A Nanobody Against a Vibrio DUF1488 Protein

A phenylalanine set among acidic residues on a helix marks the binding site on this target, a DUF1488 domain-containing protein from Vibrio. The binder is a nanobody, and both chains are numbered sequentially. All structures and binding outcomes here come from computation rather than experiment.

Target: MNQSVLFSDMKTWDEQRQSIYFTAQQGGALIDCWINKAGLEALSQKPVLDGPQAIQRFEECRFDIEDLAQEQIEDEAYNEAGEIEVIISLA

Starting nanobody: QVQLVESGGGLVQAGGSLRLSCAASGIDISTFSMAWYRQDPGKQRALVARIGIFGRTEYDDSVKGRFTISRDNAKNTVHLQMNSLKPEDTAVYYCNAQTSSGDLDYWGQGTQVTVSS

The two are predicted to dock like this:
């Protein structure tokens, strides 16, 4: 309850991983977060052809991406590397 | 044909409550970010409250603790519970539906809220 999750403004496209890297902070701890190309395409309903487009899709959909990342952080749903991998599931 | 139809506005005394409703047709709101905006004469519409596709809410500072936005995807409706109303809350309130990316943007016709002292 007092362990709020805050997100930084920075984000970086990783070409090898085909994913956006971004960070969150909870209780002073930094948390590495990722959302892949497929997730960005699913959420935005637009293709992601390169890094600049990935960044644009992320910015457009930031509110929803951060919502899911926060939910996974609160559920402690870290992967084996201790990261949050945001998964887009639209009904 | 997408339609957003607001209801529940009206005249109320300061300190009172109103519940605004927005009924959507022509879209399934479950994939839309929903919001309430207000408009004062001669000004741009201003965000009052937003509820994202996955449930995150955002409020203008002037209404935090007094207003609550909620969505009912099964009924295709969005609500704004307005408590502890003040005369400065007087405005036309609009329902808005927007895709996560912002590409599609739909608006209702608005409903008048008037708060008397």
């Amino acid at each position: 309850m007092n362990q709020s999750v805050l997100f930084s403004d920075m984000k970086t496209w990783d070409e090898q991983r085909q994913s956006i890297y971004f960070t969150a902070q909870q209780g002073g701890a930094l948390i590495d977060c990722w959302i892949n190309k497929a997730g960005l395409e699913a959420l935005s309903q637009k293709p992601v052809l390169d890094g600049p487009q990935a960044i644009q899709r992320f910015e457009e959909c930031r509110f929803d991406i951060e919502d899911l990342a926060q939910e996974q952080i609160e559920d402690e749903a870290y992967n084996e590397a201790g990261e949050i991998e945001v998964i887009i599931s639209l009904a | 044909q997408v339609q957003l139809v607001e209801s529940g506005g009206g005249l109320v005394q300061a300190g009172g409550s109103l519940r605004l409703s927005c009924a959507a047709s022509g879209i399934d709101i479950s994939t839309f970010s929903m919001a309430w905006y207000r408009q004062d004469p001669g000004k741009q519409r201003a965000l009052v409250a937003r509820i994202g596709i996955f449930g995150r809410t955002e409020y203008d500072d002037s209404v935090k603790g007094r207003f609550t936005i909620s969505r009912d995807n099964a009924k295709n409706t969005v609500h704004l519970q307005m408590n502890s109303l003040k005369p400065e809350d007087t405005a036309v309130y609009y329902c808005n539906a927007q895709t996560s990316s912002g590409d599609l943007d739909y608006w209702g016709q608005g409903t008048q809220v008037t708060v008397s002292s």

In the starting model, the binder's CDR2 loop lies along that helix, meeting target F63, D64, E66 and D67, while CDR3 reaches target L43, S44, K46, E60 and C61. Each mutant is made from the best design so far, the incumbent, and compared with it.

1. With G52R and S101Q introduced, predicted affinity falls sharply. Binder G52 in CDR2 grazes target F63 and D64, and S101 in CDR3 rests against target S44 and E60. Both replacements are much longer and may not fit, but the mutant has no reliable docked structure to show this.

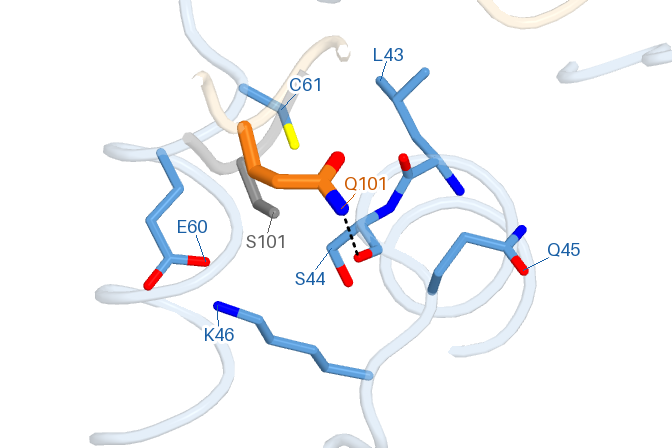
S101Q near target S44 and E60, with the old side chain gray, the new one orange and target residues blue. Each close-up shows one of several predicted models, with close polar atoms joined by dashes; the text counts only contacts that most of the models share.

2. When R50L and T57P are introduced in CDR2, the modelled complex is about as tight as before. Leucine packs against target F63 as arginine does, suggesting that this contact needs no charge. Proline gives up threonine's marginal touch on the same ring. Neither mutation is kept.

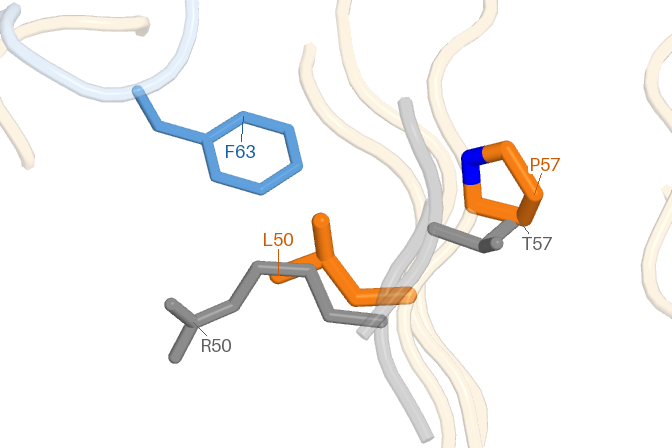
R50L and T57P beside target F63.

3. T31R and D105E together are expected to improve binding. In CDR1, T31 has no lasting contact, whereas arginine reaches far enough to hydrogen-bond to the backbone of target A91. Position 105 in CDR3 stays clear of the target with either acid. The new bond is a plausible cause, though untested alone, and this mutant becomes the incumbent.

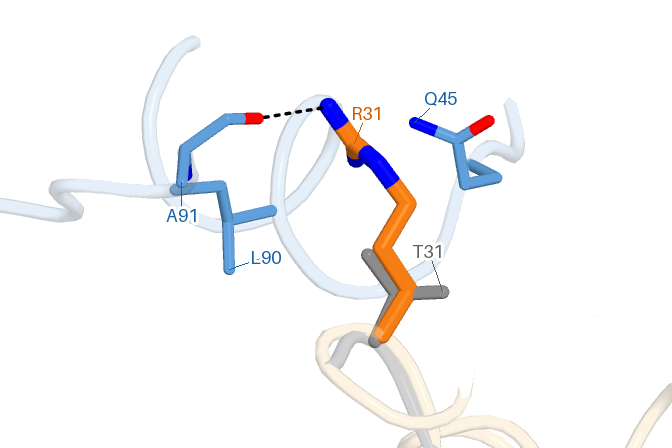
T31R with target Q45, L90 and A91.

4. After R31M and R56A, the modelled interface is plausibly less stable. Methionine packs on target L90 but forfeits the bond to A91. In CDR2, alanine keeps the packing on target F63 and D67 and its backbone bond to D67, but loses arginine's salt bridge to E66 and hydrogen bond to the F63 backbone. Either loss could matter, and the incumbent stands.

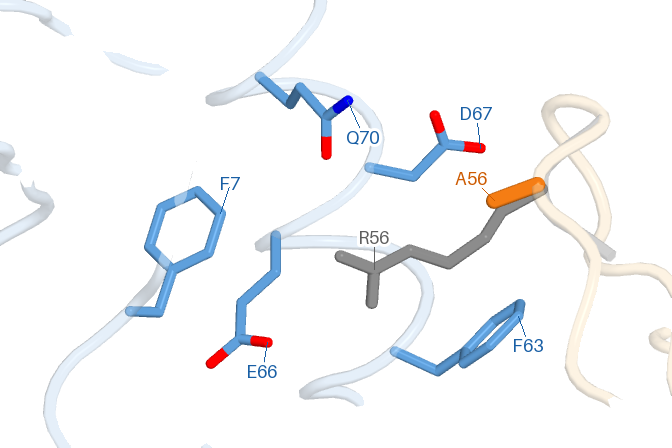
R56A with target F63, E66 and D67.

5. Introducing R50H and F54L greatly decreases predicted affinity, leaving no trustworthy model of the complex. Binder R50 lies against target F63, and F54 in CDR2 spreads across target L43, D64, D67, L68 and L90. Leucine may cover this partly hydrophobic patch too poorly, although histidine could also be responsible.

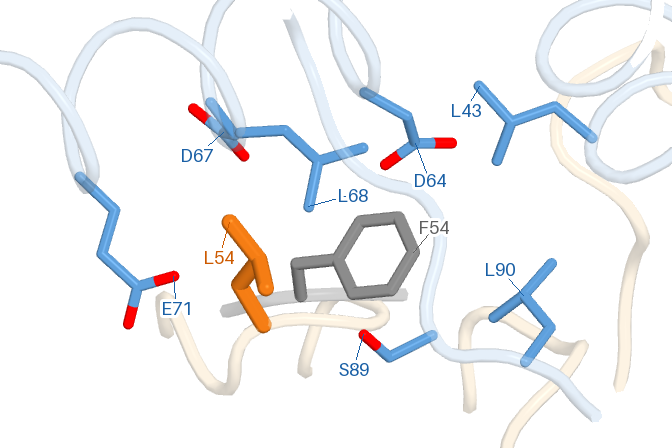
F54L among target L43, L68 and L90.

6. When R31I and E105D are applied, modelled contact with the target should weaken severely. The binding arrangement becomes uncertain. Isoleucine cannot make arginine's side-chain bond to target A91, and E105D merely restores the original aspartate. Yet the starting design docks without that bond, so the contacts do not explain so large a fall.

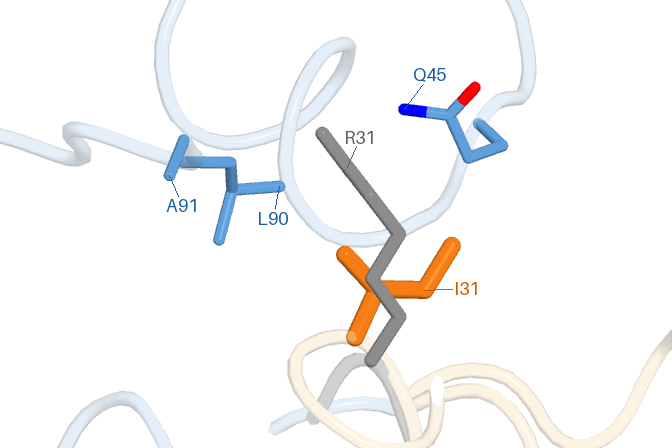
R31I with target Q45, L90 and A91.

7. With F54V and R56S introduced, computed affinity drops steeply, and no convincing complex forms. Valine offers target L43, L68 and L90 far less surface than phenylalanine, and serine cannot form a salt bridge with target E66. Both mutations shorten well-connected side chains, so their effects cannot be separated.

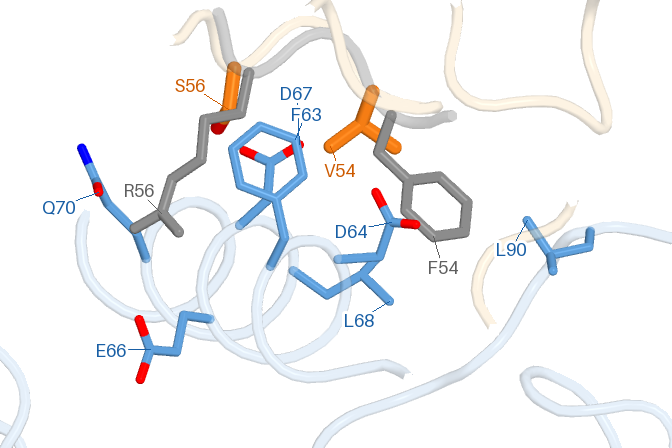
F54V and R56S with target F63, E66, L68 and L90.

8. When G52Q and E58Q are introduced, the predicted complex is much weaker and its geometry unresolved. Binder E58 in CDR2 packs on target F63, and glutamine preserves its size while removing its charge. The greater change in shape is at 52, where a side chain may crowd target F63 and D64.

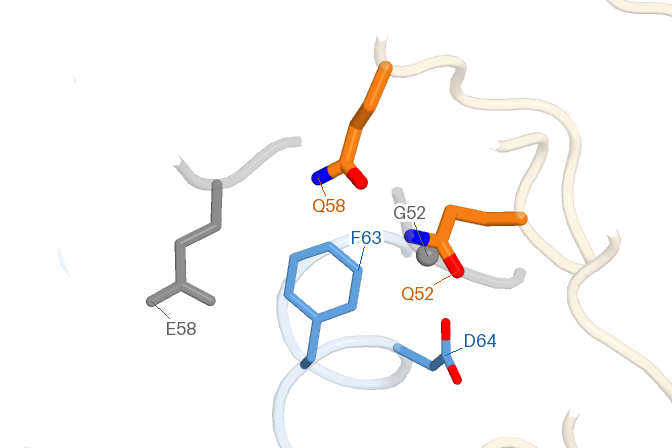
G52Q and E58Q near target F63 and D64.

9. R31V and S100A are expected to weaken binding greatly, and the mutant finds no dependable placement. Binder S100 in CDR3 nestles against target L43 and C61 and hydrogen-bonds to D64. Alanine lacks the hydroxyl suited to that carboxylate, while valine removes the bond from binder R31 to target A91.

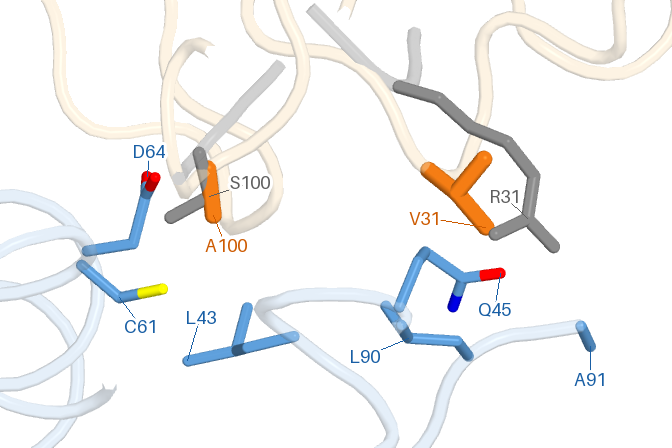
S100A and R31V with target L43, C61, D64 and A91.

10. After G52I and G55Y, the modelled interface is plausibly far less stable, with no well-defined docking. Binder G55 hydrogen-bonds to target D67 through its backbone. Glycines permit close approach and unusual backbone angles, so bulky replacements may distort CDR2 or hold it off the helix.

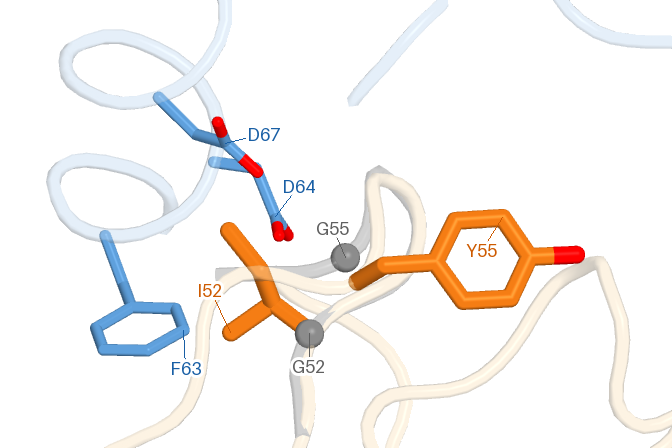
G52I and G55Y laid onto the earlier design's pose, with target F63, D64 and D67.

11. Introducing E58D and S101Y sharply lowers predicted affinity and leaves the complex ill defined. Aspartate shortens the side chain that meets target F63. Tyrosine brings a large ring to where serine lies against target S44 and E60, a second hint of limited room there.

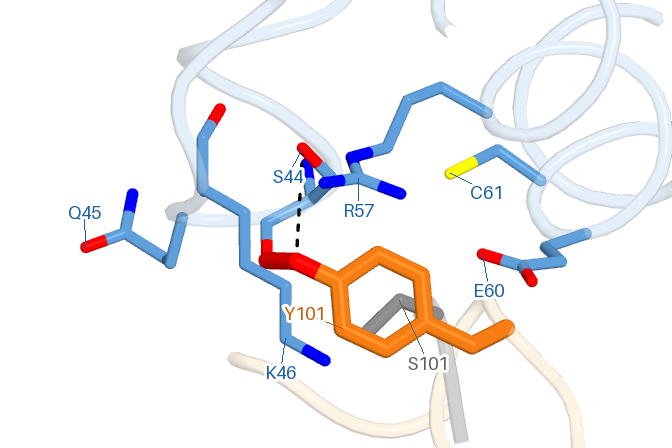
S101Y with target S44, K46 and E60.

12. When G52L and S100A are applied, modelled contact should weaken greatly, and no credible arrangement emerges. Leucine adds bulk beside target F63 and D64, while alanine removes the hydroxyl offered to D64. Both positions have featured in earlier losses, but never alone.

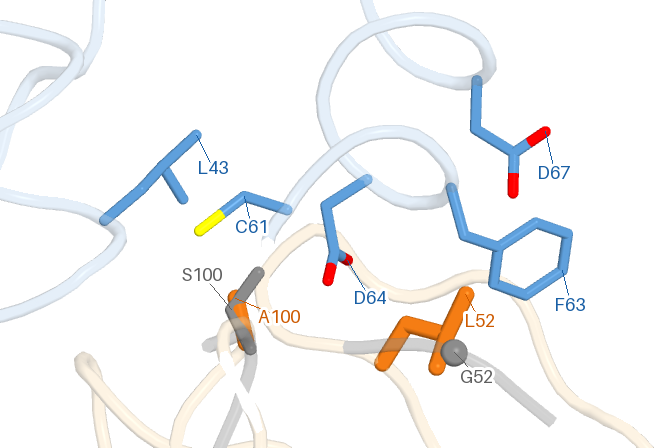
S100A and G52L with target L43, C61, F63 and D64.

13. With R31K and S100T introduced, predicted affinity falls steeply, and the docking is unreliable. Lysine keeps the charge but has less reach toward target A91. Threonine keeps a hydroxyl for target D64 but adds a methyl near L43 and C61. Such conservative changes suggest, without proving, that exact shape matters at one or both positions.

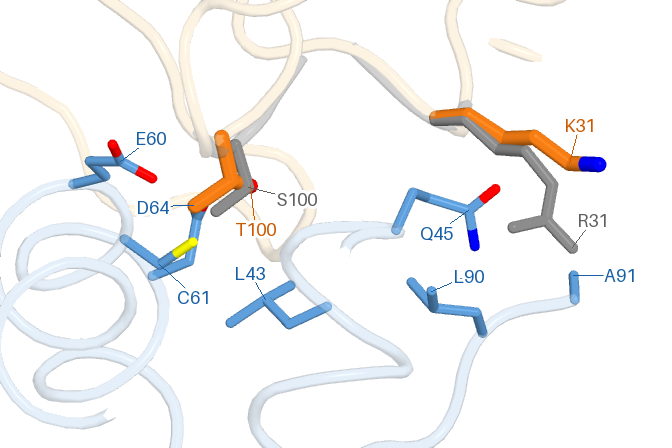
S100T and R31K laid onto the earlier design's pose, with target L43, C61, D64 and A91.

14. When T57S and S101R are introduced, the computed complex is far weaker and cannot be placed with confidence. Binder T57 only brushes target F63 and has already tolerated proline. Arginine is thus the likelier cause, its bulk perhaps outweighing any attraction to target E60.

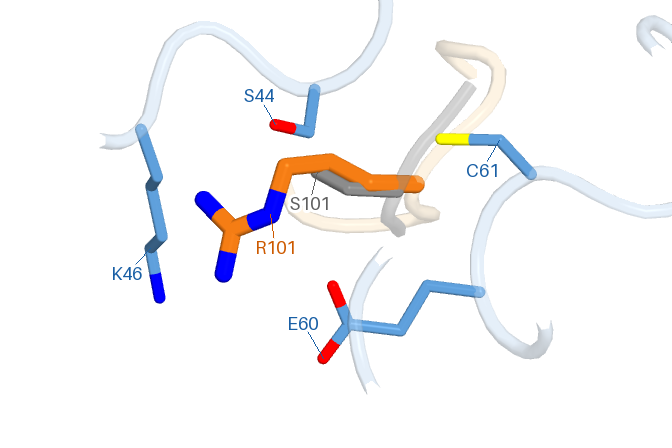
S101R with target S44, K46 and E60.

15. F54L and E58V are expected to weaken binding severely, with no settled structure for the pair. Valine shortens the binder's reach toward target F63, and leucine again replaces the ring lying on target L43, L68 and L90. A repeated loss with a different partner mutation strengthens the case for phenylalanine.

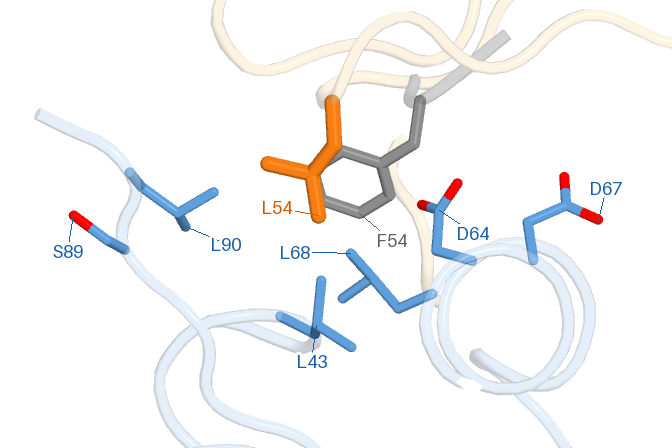
F54L with target L43, D64, L68 and L90.

16. After R31F and I53F, the modelled interface is plausibly much less stable. F31 has no lasting target contact. In CDR2, F53 still packs on target D64, but its backbone bond moves from D64 to D67. Binder F54 leaves target L43 and D64 for E71 and gains a backbone bond to D67. Binder R56 picks up target F7, and S100 loses target C61. The loop appears to slide along the helix, and its new contacts seem not to compensate.

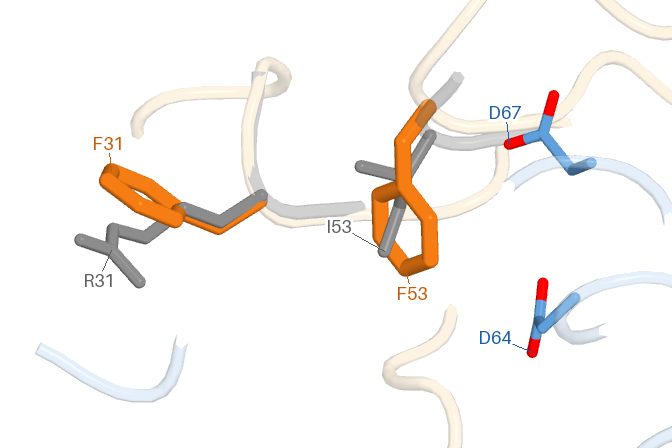
I53F and R31F with target D64 and D67, the old binder laid onto the new pose.

17. Introducing I29F and S101A increases predicted affinity. Alanine retains serine's packing on target S44 and E60, suggesting that small size matters here more than a hydroxyl. Position 29 in CDR1 makes no steady target contact before or after, and binder D103 loses its salt bridge to target K46. The contacts do not explain the gain, but this mutant becomes the incumbent.

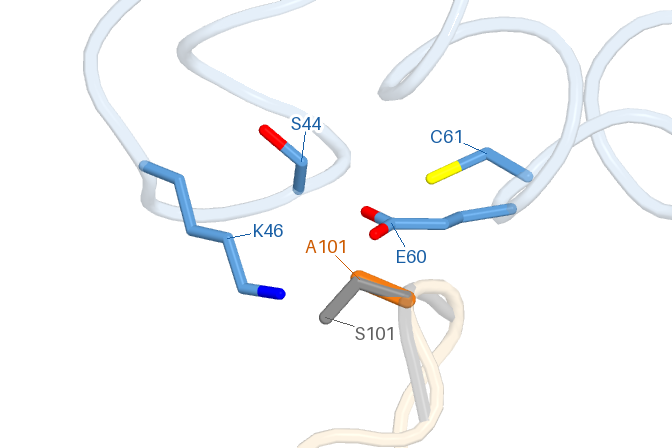
S101A with target S44, K46, E60 and C61.

18. When I53L and R56P are applied, modelled contact should weaken drastically, and no reliable complex remains. Leucine reshapes the side chain against target D64. Proline removes the salt bridge to target E66 and lacks a backbone NH, which probably also costs the bond to D67 that alanine preserves. The incumbent stands.

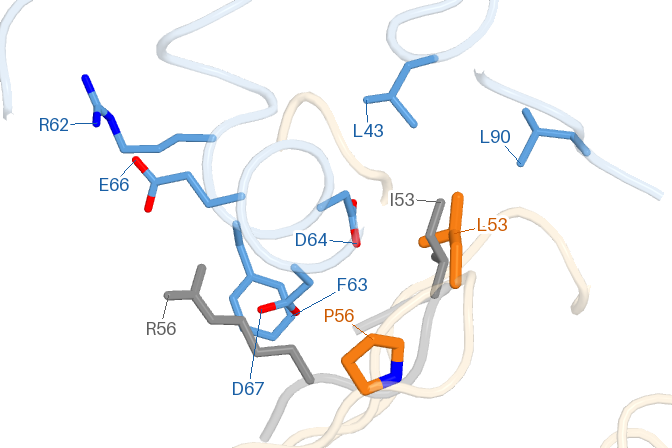
R56P and I53L with target F63, D64, E66 and D67.

The best design is mutant 17, carrying I29F, T31R, S101A and D105E. It is predicted to bind far better than the start, with moderate confidence in the interface. In this model, binder R31 packs on target Q45 and L90 rather than bonding to A91.

Final nanobody: QVQLVESGGGLVQAGGSLRLSCAASGIDFSRFSMAWYRQDPGKQRALVARIGIFGRTEYDDSVKGRFTISRDNAKNTVHLQMNSLKPEDTAVYYCNAQTSAGDLEYWGQGTQVTVSS

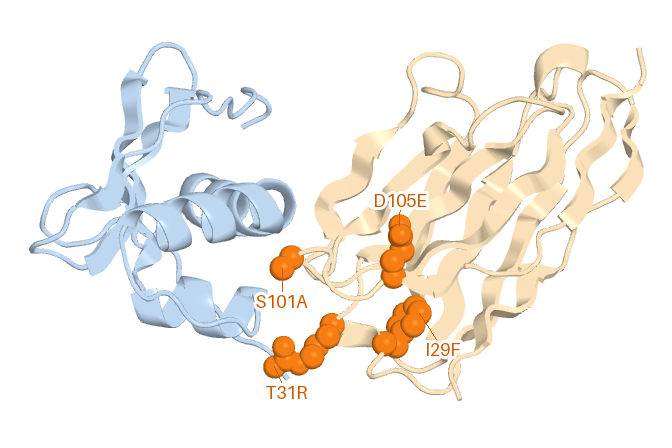
The final complex, with the target pale blue, the binder pale orange and side chains that differ from the start as orange spheres.

Because the mutations come in pairs, preferences at single positions remain inferences. The predictions favor a CDR2 held close to the target's acidic helix, with backbone bonds from binder I53 to target D64 and from G55 and R56 to target D67. They favor glycines at 52 and 55, phenylalanine at 54 over the target's leucines, arginine at 56 for target E66, and glutamate at 58 against target F63. On the flanks, they favor arginine at 31, serine at 100 for target D64, and alanine or serine at 101. Leucine at 50 and proline at 57 are tolerated together. The changes to avoid are added bulk at 52, 53, 55 or 101, a smaller side chain at 54, and replacement of R31, R56 or S100.